Scientist: We have an antibody Fv and its target, a glutaredoxin family protein from Bacilli.

The target sequence is MKVLFYTKDHCSLCDDAMAFLYMLERDFHFDIEERDIYTNDTWLAEYQLRIPVVEVNGEQLDCEGMSYEALADLLKRAAHE

The starting design is VH: QVQLVQSGAEVKKPGASVKVSCKGSGYSNTLFLIHWVRQAPGQRLEWIGEIFLENNEAKYNQKFKGRVTLTVDISASTAYMELSSLRSEDTAVYYCARQDLKTPRIVLDIWGQGTLVTVSS VL: DVVMTQSPLSLPVTPGEPASISCRSSQSLRSFLGEYLLNWYLQKPGQSPQLLIYGASNRFSGVPDRFSGSGSGTDFTLKISRVEAEDVGVYYCMQSRHVPLTFGQGTKVEIK

Computed backbone of the complex, before any changes:
């Protein structure tokens, strides 16, 4: 499965989400596409108040819902599609 | 930084259990794992499992299938590995080692001194 | 389980000369960021293992620059450009991409 990760430099919450993805890589097979929101005006407009955002199969988890458990649940649902 | 100090050597009979402790400094940050690795005499290193301190979730090498339990006591800054139904093949030096998830690519960077567990009849 | 195979298993060396150790994995060790989750450790006689190289090619803090790692996919190499007496011990590769984490057989480096 493909995981989209909307992020920026100097973002401690983004670093935590990346650490969670690193842990989950051993449980799930996925590739990640990092999207630095400062390299694309559409991403900046959409995500600058929501990062980190993880998206799989159109389902998003943003900073308000981000936790290891929430991210694991997202990946588990995506793996059972 | 985290320094890992393990409990002393143990001698056990077959069928018994052993609980090895791994005391660290700096367990106040819970974004890291404590791993357990063993080495039988003259053998390669063998991974037993890991415990994630944030949620107490453990993962185990299936080889140890129900015989190993990993726990952590955050207030005591101590991780534990309990291995039950001991066999002579379990004679080994048991190590704890860490992985800081703020630098997740750096795996097993700090090791305890090792605990010799001898299983003999 | 991912099988890690080292070569050679015994490597006698003359101080000052280069050494090279190969590690091969039975599966790709590529992470989601394109990095390879392959580490090298040295276990000196009577000591705990110590980390030398992480992510196939990155030297851990305090490791001398005579140690270098390379490789990709399933084939990896540790090189010591100029072996010193303090470098004796058993070298292990380890993969952390797949559960369970697995180590190579070890390569014993000794002075001849």
């Amino acid at each position: 499965m493909k995981v989209l990760f909307y992020t920026k430099d100097h973002c401690s919450l983004c670093d935590d989400a990346m650490a969670f993805l690193y842990m989950l890589e051993r449980d799930f097979h996925f590739d990640i596409e990092e999207r630095d929101i400062y390299t694309n005006d559409t991403w900046l407009a959409e995500y600058q108040l929501r990062i980190p955002v993880v998206e799989v199969n159109g389902e998003q988890l943003d900073c308000e819902g981000m936790s290891y458990e929430a991210l694991a649940d997202l990946l588990k649902r995506a793996a059972h599609e | 930084q985290v320094q890992l100090v393990q409990s002393g050597a143990e001698v056990k009979k077959p069928g018994a259990s052993v609980k090895v402790s791994c005391k660290g400094s700096g367990y106040s940050n819970t974004l890291f794992l404590i791993h357990w690795v063993r080495q039988a005499p003259g053998q390669r290193l063998e991974w037993i499992g890991e415990i994630f301190l944030e949620n107490n979730e453990a993962k185990y090498n299936q080889k140890f299938k129900g015989r190993v339990t990993l726990t952590v006591d955050i207030s005591a800054s101590t991780a534990y590995m309990e291995l039950s139904s001991l066999r002579s093949e379990d004679t080994a030096v048991y190590y704890c080692a860490r992985q800081d998830l703020k630098t997740p690519r750096i795996v097993l960077d700090i090791w305890g001194q090792g605990t010799l567990v001898t299983v003999s009849s | 389980d991912v099988v890690m195979t080292q070569s050679p298993l015994s490597l006698p060396v003359t101080p000052g000369e280069p050494a090279s150790i190969s590690c091969r994995s039975s599966q790709s060790l590529r992470s989601f960021l394109g990095e390879y989750l392959l580490n090298w450790y040295l276990q000196k006689p009577g000591q705990s293992p110590q980390l030398l190289i992480y992510g196939a090619s990155n030297r851990f803090s305090g490791v001398p620059d005579r140690f270098s790692g390379s490789g990709s996919g399933t084939d990896f190499t540790l090189k010591i450009s100029r072996v010193e007496a303090e470098d004796v011990g058993v070298y292990y590769c380890m993969q952390s991409r797949h559960v369970p984490l697995t180590f190579g057989q070890g390569t014993k480096v000794e002075i001849k």

How does the antibody sit?

Colleague: The structures and outcomes here are all computed predictions, and none is a measurement. Numbering runs sequentially along each chain, and I call antibody residues heavy or light.

Light Phe32 nestles among target Met18, Leu21, Tyr22, Glu25, Phe30 and Ile32. The heavy loops cover target Phe20, Tyr22, Met23 and Tyr68. Salt bridges join heavy Glu50, Lys59 and Lys102 to target Arg26, Asp27 and Asp16, respectively.

Scientist: Light Arg97 lies against target Glu25, forming a salt bridge and a hydrogen bond to its backbone. Does light R97H bind less or more avidly than the start?

Colleague: About equally avidly, by prediction, so the start stays. Histidine still touches Glu25 but loses both polar links. New contacts, heavy Leu101 with target Tyr68 and heavy Pro104 with Met23, may compensate.

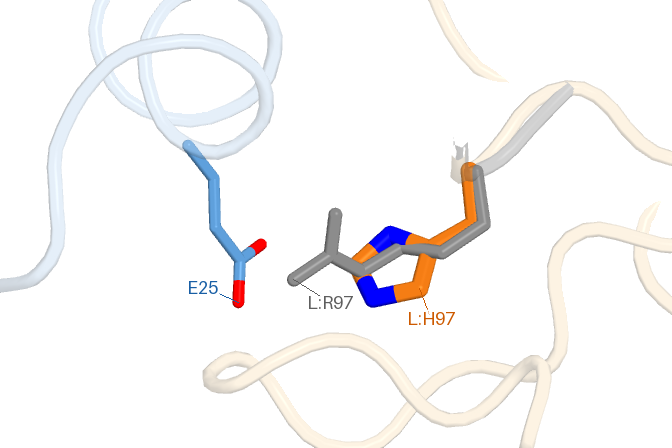
Light R97H beside target Glu25, with the old binder overlaid on the new pose, the old side chain gray, the new orange and the target blue. The close-ups each come from a single predicted structure, whose polar contacts are dashed; only those that persist from model to model count as bonds in the text.

Scientist: Light Phe32 occupies that largely hydrophobic patch, while light Leu37 has no lasting contact. After light F32M/L37Y, how well does the antibody bind?

Colleague: Probably about as well as before, so neither edit is kept. Methionine loses target Met18 but adds a backbone hydrogen bond with Ile32. The tyrosine reaches target Tyr22 and hydrogen-bonds to Glu25. Gains and losses may cancel.

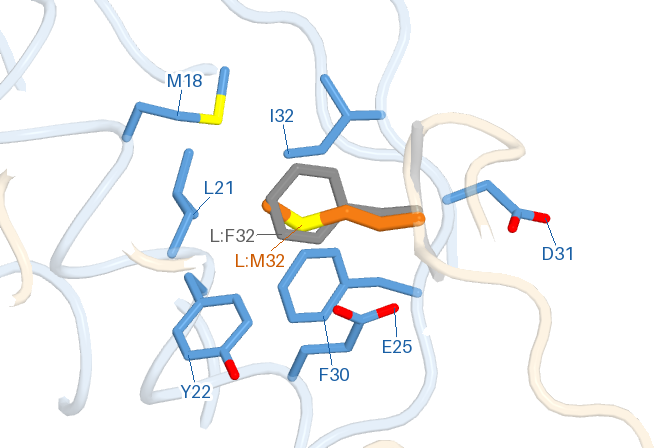
Light F32M among target Met18, Leu21, Tyr22, Glu25, Phe30 and Ile32.

Scientist: Light Leu33 only grazes target Met18 and Glu34. Tell me plainly whether light L33R helps or harms binding.

Colleague: It helps, in the prediction, and is carried forward. Arginine lies along target Met18 and Tyr22 and forms a salt bridge with Glu34, while light Ser31 gains a hydrogen bond to target Glu25. A long side chain with a positive tip likely suits this hydrophobic surface with an acidic edge.

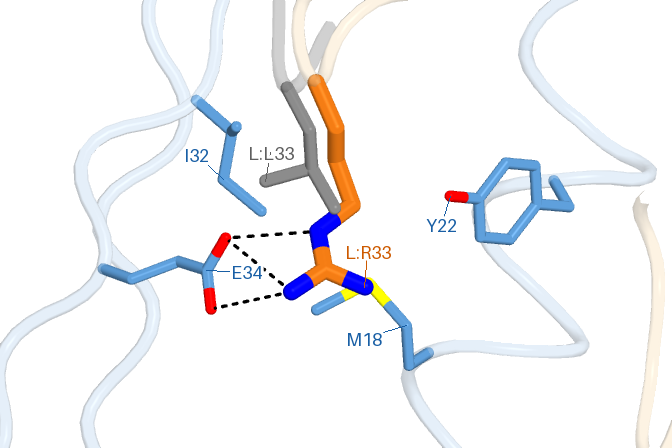
Light L33R with target Met18, Tyr22, Ile32 and Glu34.

Scientist: Light Phe32 still sits in the patch around target Leu21. How does predicted affinity change with light F32Y?

Colleague: It holds about steady, and phenylalanine stays. Tyrosine keeps most of the packing but loses target Met18, and light Ser31 loses its hydrogen bond. New contacts from heavy Leu33 to target Met23 and light Leu37 to Tyr22 may offset that.

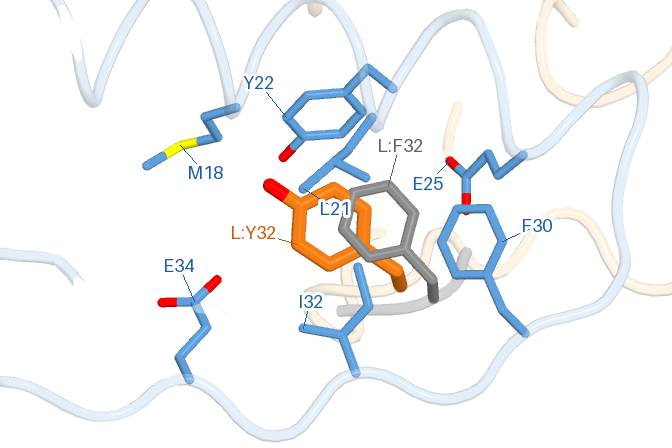
Light F32Y amid target Met18, Leu21, Tyr22, Glu25, Phe30 and Ile32.

Scientist: Heavy Phe52 rests against target Met23 and Tyr68. What's the verdict on heavy F52V?

Colleague: Unfavourable, with weaker predicted binding, so it is dropped. Valine loses Tyr68 and hardly reaches Met23, probably because it is too short. Heavy Glu57 also comes near target Glu69, which may add repulsion.

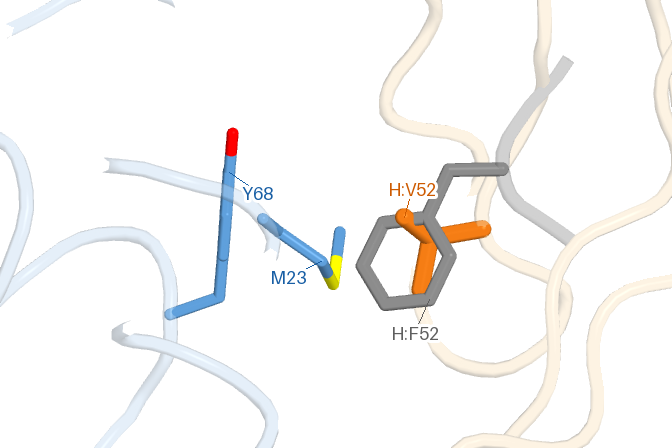
Heavy F52V with target Met23 and Tyr68.

Scientist: Heavy Lys59 pairs with target Asp27. Does heavy K59P bind less or more avidly than the best design so far?

Colleague: Less avidly, by prediction, so lysine stays. Proline makes no stable target contact. Losing the salt bridge is the likely cost, and proline may also strain the backbone. Added contacts elsewhere with target Met23 and Arg26 apparently cannot make up for it.

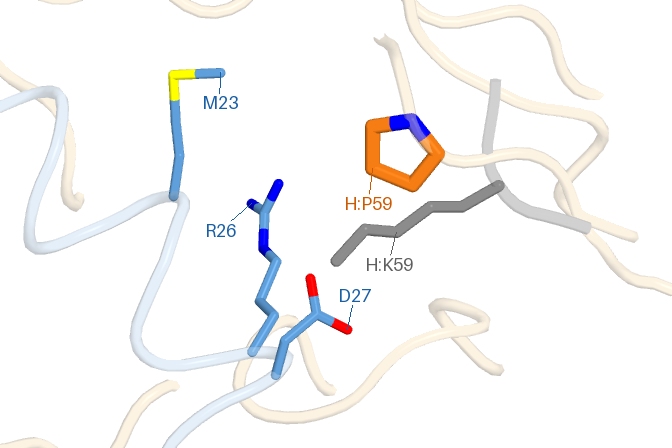
Heavy K59P near target Met23, Arg26 and Asp27.

Scientist: Heavy Arg105 leans on target Tyr22. After heavy R105L, how well does the antibody bind?

Colleague: It is expected to bind better, and the edit joins light L33R. Leucine only brushes Tyr22, but heavy Lys102 gains a hydrogen bond to target Ser12 and contact with Asp15, and heavy Leu31 meets target Asp16. The benefit may be indirect, through how the loop settles.

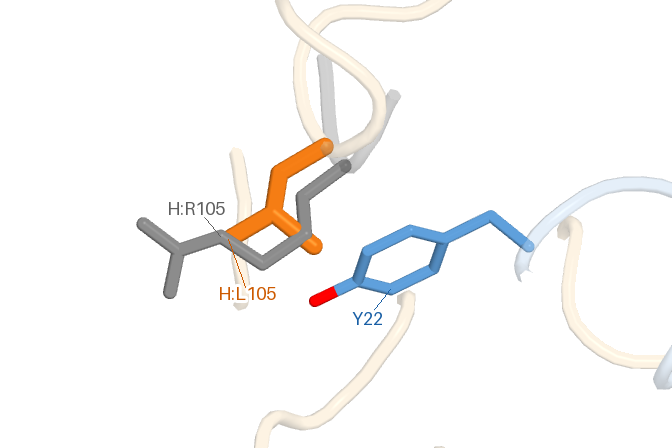
Heavy R105L beside target Tyr22.

Scientist: Light Leu101 scarcely reaches target Arg26. Does light L101F help or harm?

Colleague: It harms predicted binding and is set aside. The ring does settle against Arg26, but heavy Lys102 loses its packing with target Asp15 and Asp16. The extra bulk may shift the fit in this design.

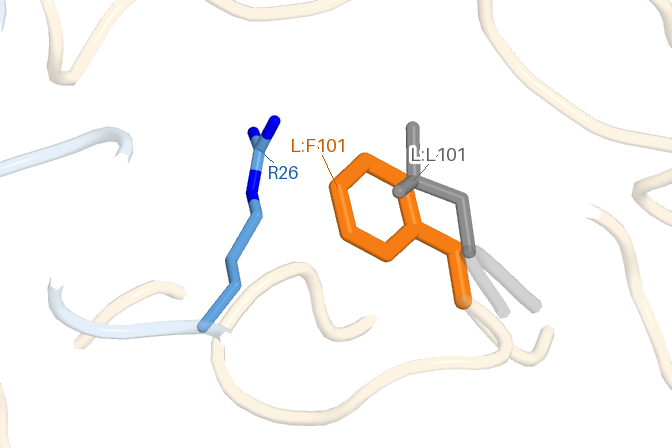
Light L101F beside target Arg26.

Scientist: Heavy Phe32 has no regular contact with the target. What happens to predicted affinity with heavy F32L?

Colleague: It stays about level, and the edit is not kept. Leucine makes no regular contact either, which may explain the tolerance. Heavy Lys102 loses the same packing as in the previous trial, so that loss alone seems not to explain the decline there.

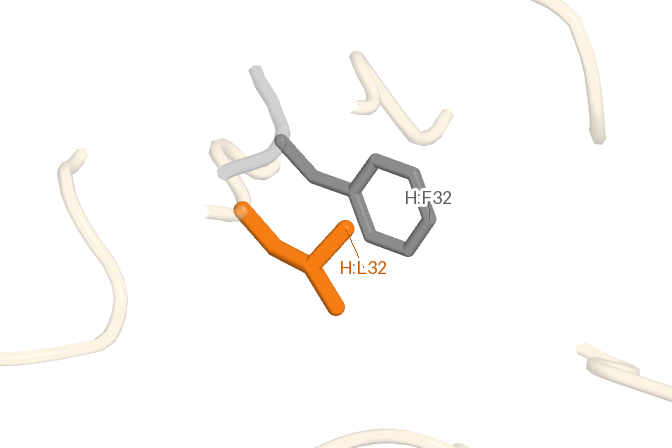
Heavy F32L, with no target residue close enough to draw.

Scientist: Light Ser31 skims target Tyr22 and Glu25, and light Arg97 holds its salt bridge to Glu25. What's the verdict on light S31G/R97Q?

Colleague: Unfavourable: modelled binding weakens, and both are dropped. Glycine only skims Glu25, and glutamine offers it a hydrogen bond without the charge. Either that exchange or a looser loop could be responsible, since the edits come together.

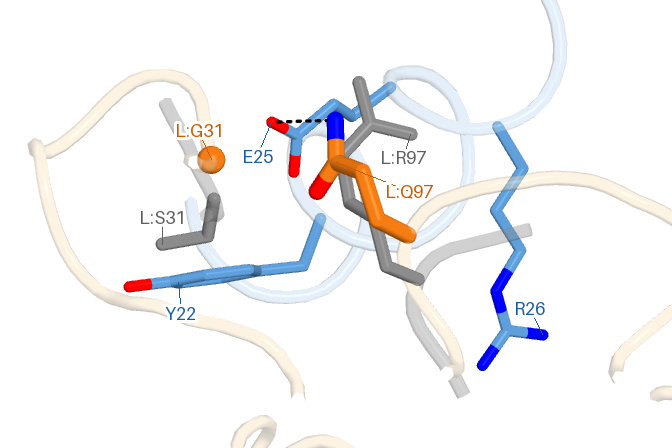
Light S31G/R97Q with target Tyr22, Glu25 and Arg26.

Scientist: Heavy Pro104 touches target Tyr22, and light Arg97 pairs with Glu25. Does heavy P104I with light R97Q bind less or more avidly?

Colleague: Less avidly, as computed, so neither is kept. Isoleucine retains Tyr22 and adds target Ala19, while glutamine again gives up the salt bridge. Suspicion falls on the shared R97Q, but it is not isolated, and histidine loses that bridge with little effect.

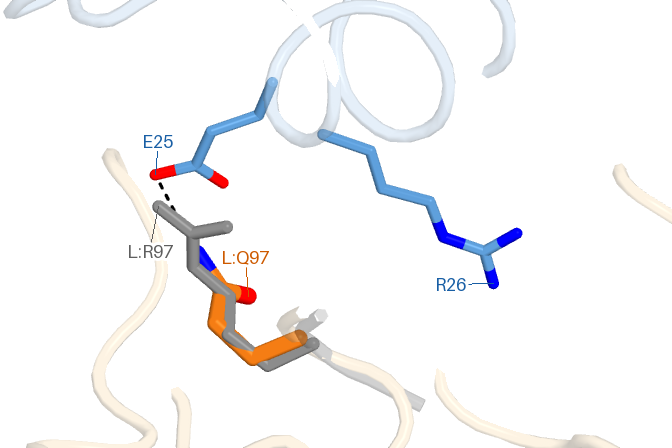
Light R97Q with target Glu25 and Arg26.

Scientist: Heavy Glu54 just brushes target Phe20, as light Leu101 does Arg26. After heavy E54L with light L101F, how well does the antibody bind?

Colleague: Better than before, the prediction says, and both are carried forward. The new leucine rests on target Tyr68. The phenylalanine only grazes target Arg26, though heavy Glu50 and Lys59 now press against that residue. Since L101F alone does worse on the same background, E54L probably supplies the gain, putting a hydrophobic side chain beside aromatic rings in place of a charge.

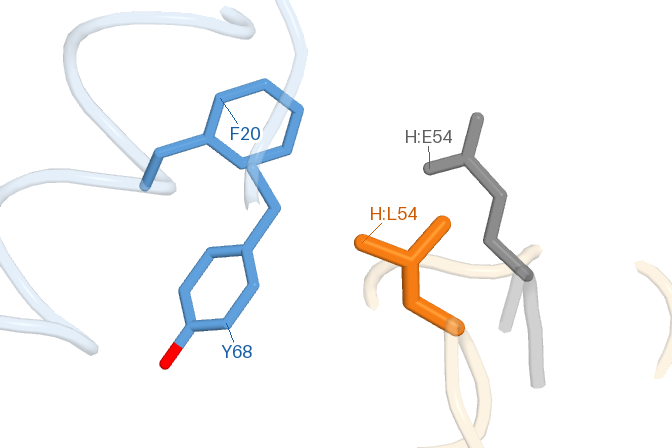
Heavy E54L with target Phe20 and Tyr68.

Scientist: Light Arg97 now lacks its hydrogen bond to the backbone of target Glu25, but keeps the packing and salt bridge. How does predicted affinity respond to light R97K?

Colleague: It holds roughly steady, so arginine stays. Lysine preserves both interactions, which suggests that either long, positive side chain can serve.

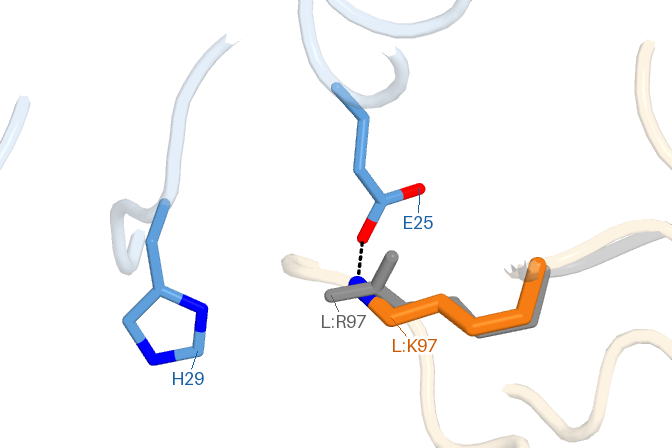
Light R97K near target Glu25 and His29.

Scientist: Heavy Phe32 still makes no lasting target contact. What's the verdict on heavy F32L in the best design so far?

Colleague: Neutral. Predicted binding is essentially unchanged, and phenylalanine stays. The contacts are unchanged too, consistent with a position outside the interface.

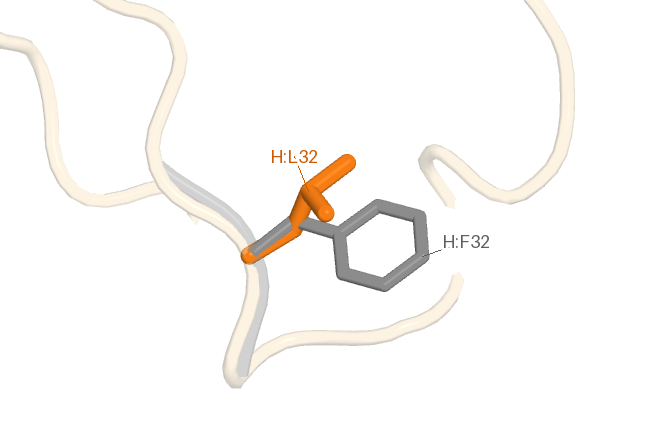
Heavy F32L, with no target residue near enough to show.

Scientist: Light Ser31 has only glancing contact with target Tyr22 and Glu25. Does light S31M help or harm?

Colleague: It harms modelled binding and is dropped. Methionine packs against both, but neighbouring light Phe32 loses target Met18 and its backbone hydrogen bond to Glu25. The larger side chain may nudge that neighbour out of place.

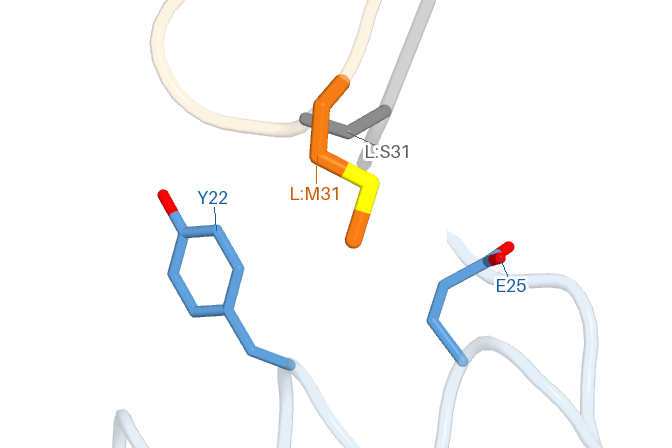
Light S31M with target Tyr22 and Glu25.

Scientist: Heavy Lys59 touches target Arg26 and pairs with Asp27, while light Ser31 skims Tyr22 and Glu25. After heavy K59L with light S31R, how well does the antibody bind?

Colleague: Far less well, by prediction, so neither is kept. Leucine retains Arg26 but loses the salt bridge. Arginine lies against Tyr22 and pairs with Glu25, yet light Arg33 loses its packing with target Tyr22, and heavy Gln99 and light Val99 lose target Arg26. Lost charge and crowding both fit earlier trials, but their shares cannot be separated.

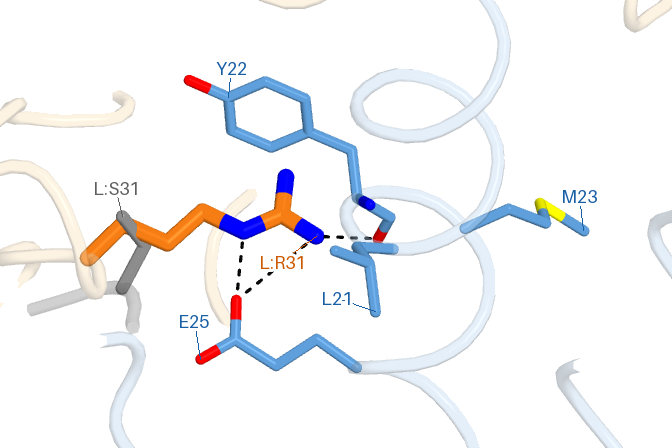
Light S31R among target Leu21, Tyr22, Met23 and Glu25.

Scientist: Light Phe32 contacts target Met18, Leu21, Tyr22, Glu25, Phe30 and Ile32. What does light F32Y do to predicted affinity in the best design so far?

Colleague: Predicted affinity falls sharply, so phenylalanine stays. Tyrosine makes the same contacts, so they don't explain the result. The same edit is neutral in the earlier design, suggesting that tolerance for the hydroxyl depends on the rest of the antibody.

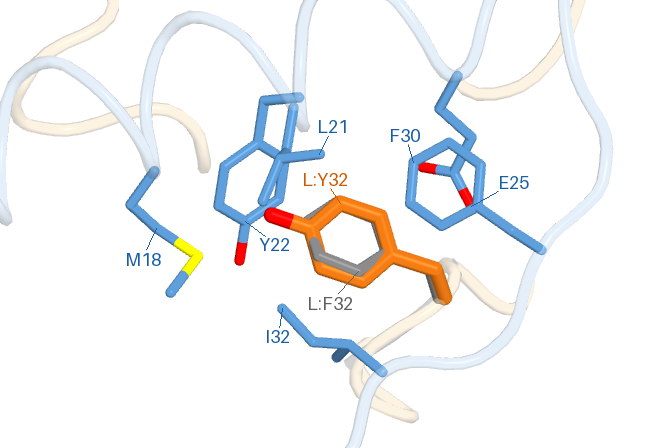
Light F32Y surrounded by target Met18, Leu21, Tyr22, Glu25, Phe30 and Ile32.

Scientist: Which design is best overall?

Colleague: The one with heavy E54L/R105L and light L33R/L101F. It is predicted to bind far better than the start, with a confidently modelled interface.

Its sequence is VH: QVQLVQSGAEVKKPGASVKVSCKGSGYSNTLFLIHWVRQAPGQRLEWIGEIFLLNNEAKYNQKFKGRVTLTVDISASTAYMELSSLRSEDTAVYYCARQDLKTPLIVLDIWGQGTLVTVSS VL: DVVMTQSPLSLPVTPGEPASISCRSSQSLRSFRGEYLLNWYLQKPGQSPQLLIYGASNRFSGVPDRFSGSGSGTDFTLKISRVEAEDVGVYYCMQSRHVPFTFGQGTKVEIK

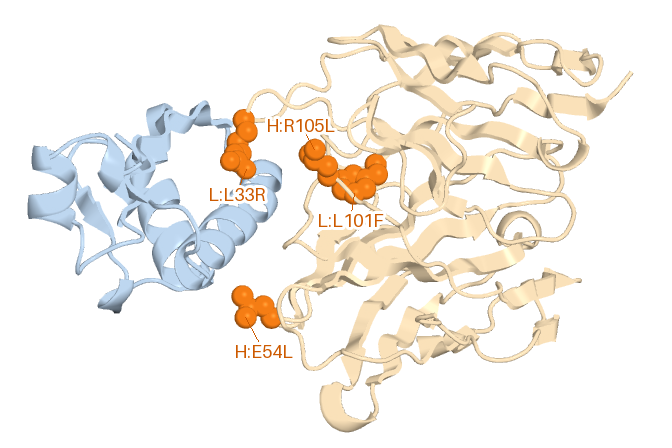
The whole final complex, with the target pale blue, the binder pale orange and side chains that differ from the start as orange spheres.

Scientist: What does this target want from a binder?

Colleague: The predictions favour hydrophobic cover bordered by matching charges. Light Phe32 fills the patch around target Leu21, Phe30 and Ile32. Target Met23 and Tyr68 suit a large ring at heavy 52, with leucine at heavy 54 alongside Tyr68. Leucine also beats arginine at heavy 105, perhaps indirectly.

Around that core, they favour light Arg33 facing target Glu34 and heavy Lys59 facing Asp27. Heavy Glu50 and Lys102 pair with target Arg26 and Asp16, though no trial tests them. At light 97, beside target Glu25, lysine or histidine can stand in for arginine, while both variants with glutamine do worse.

The predictions argue against shrinking heavy 52, removing the charge at heavy 59, enlarging light Ser31, or adding light L101F alone. Tyrosine at light 32 is risky, because an edit tolerated in one design can be costly in a close relative.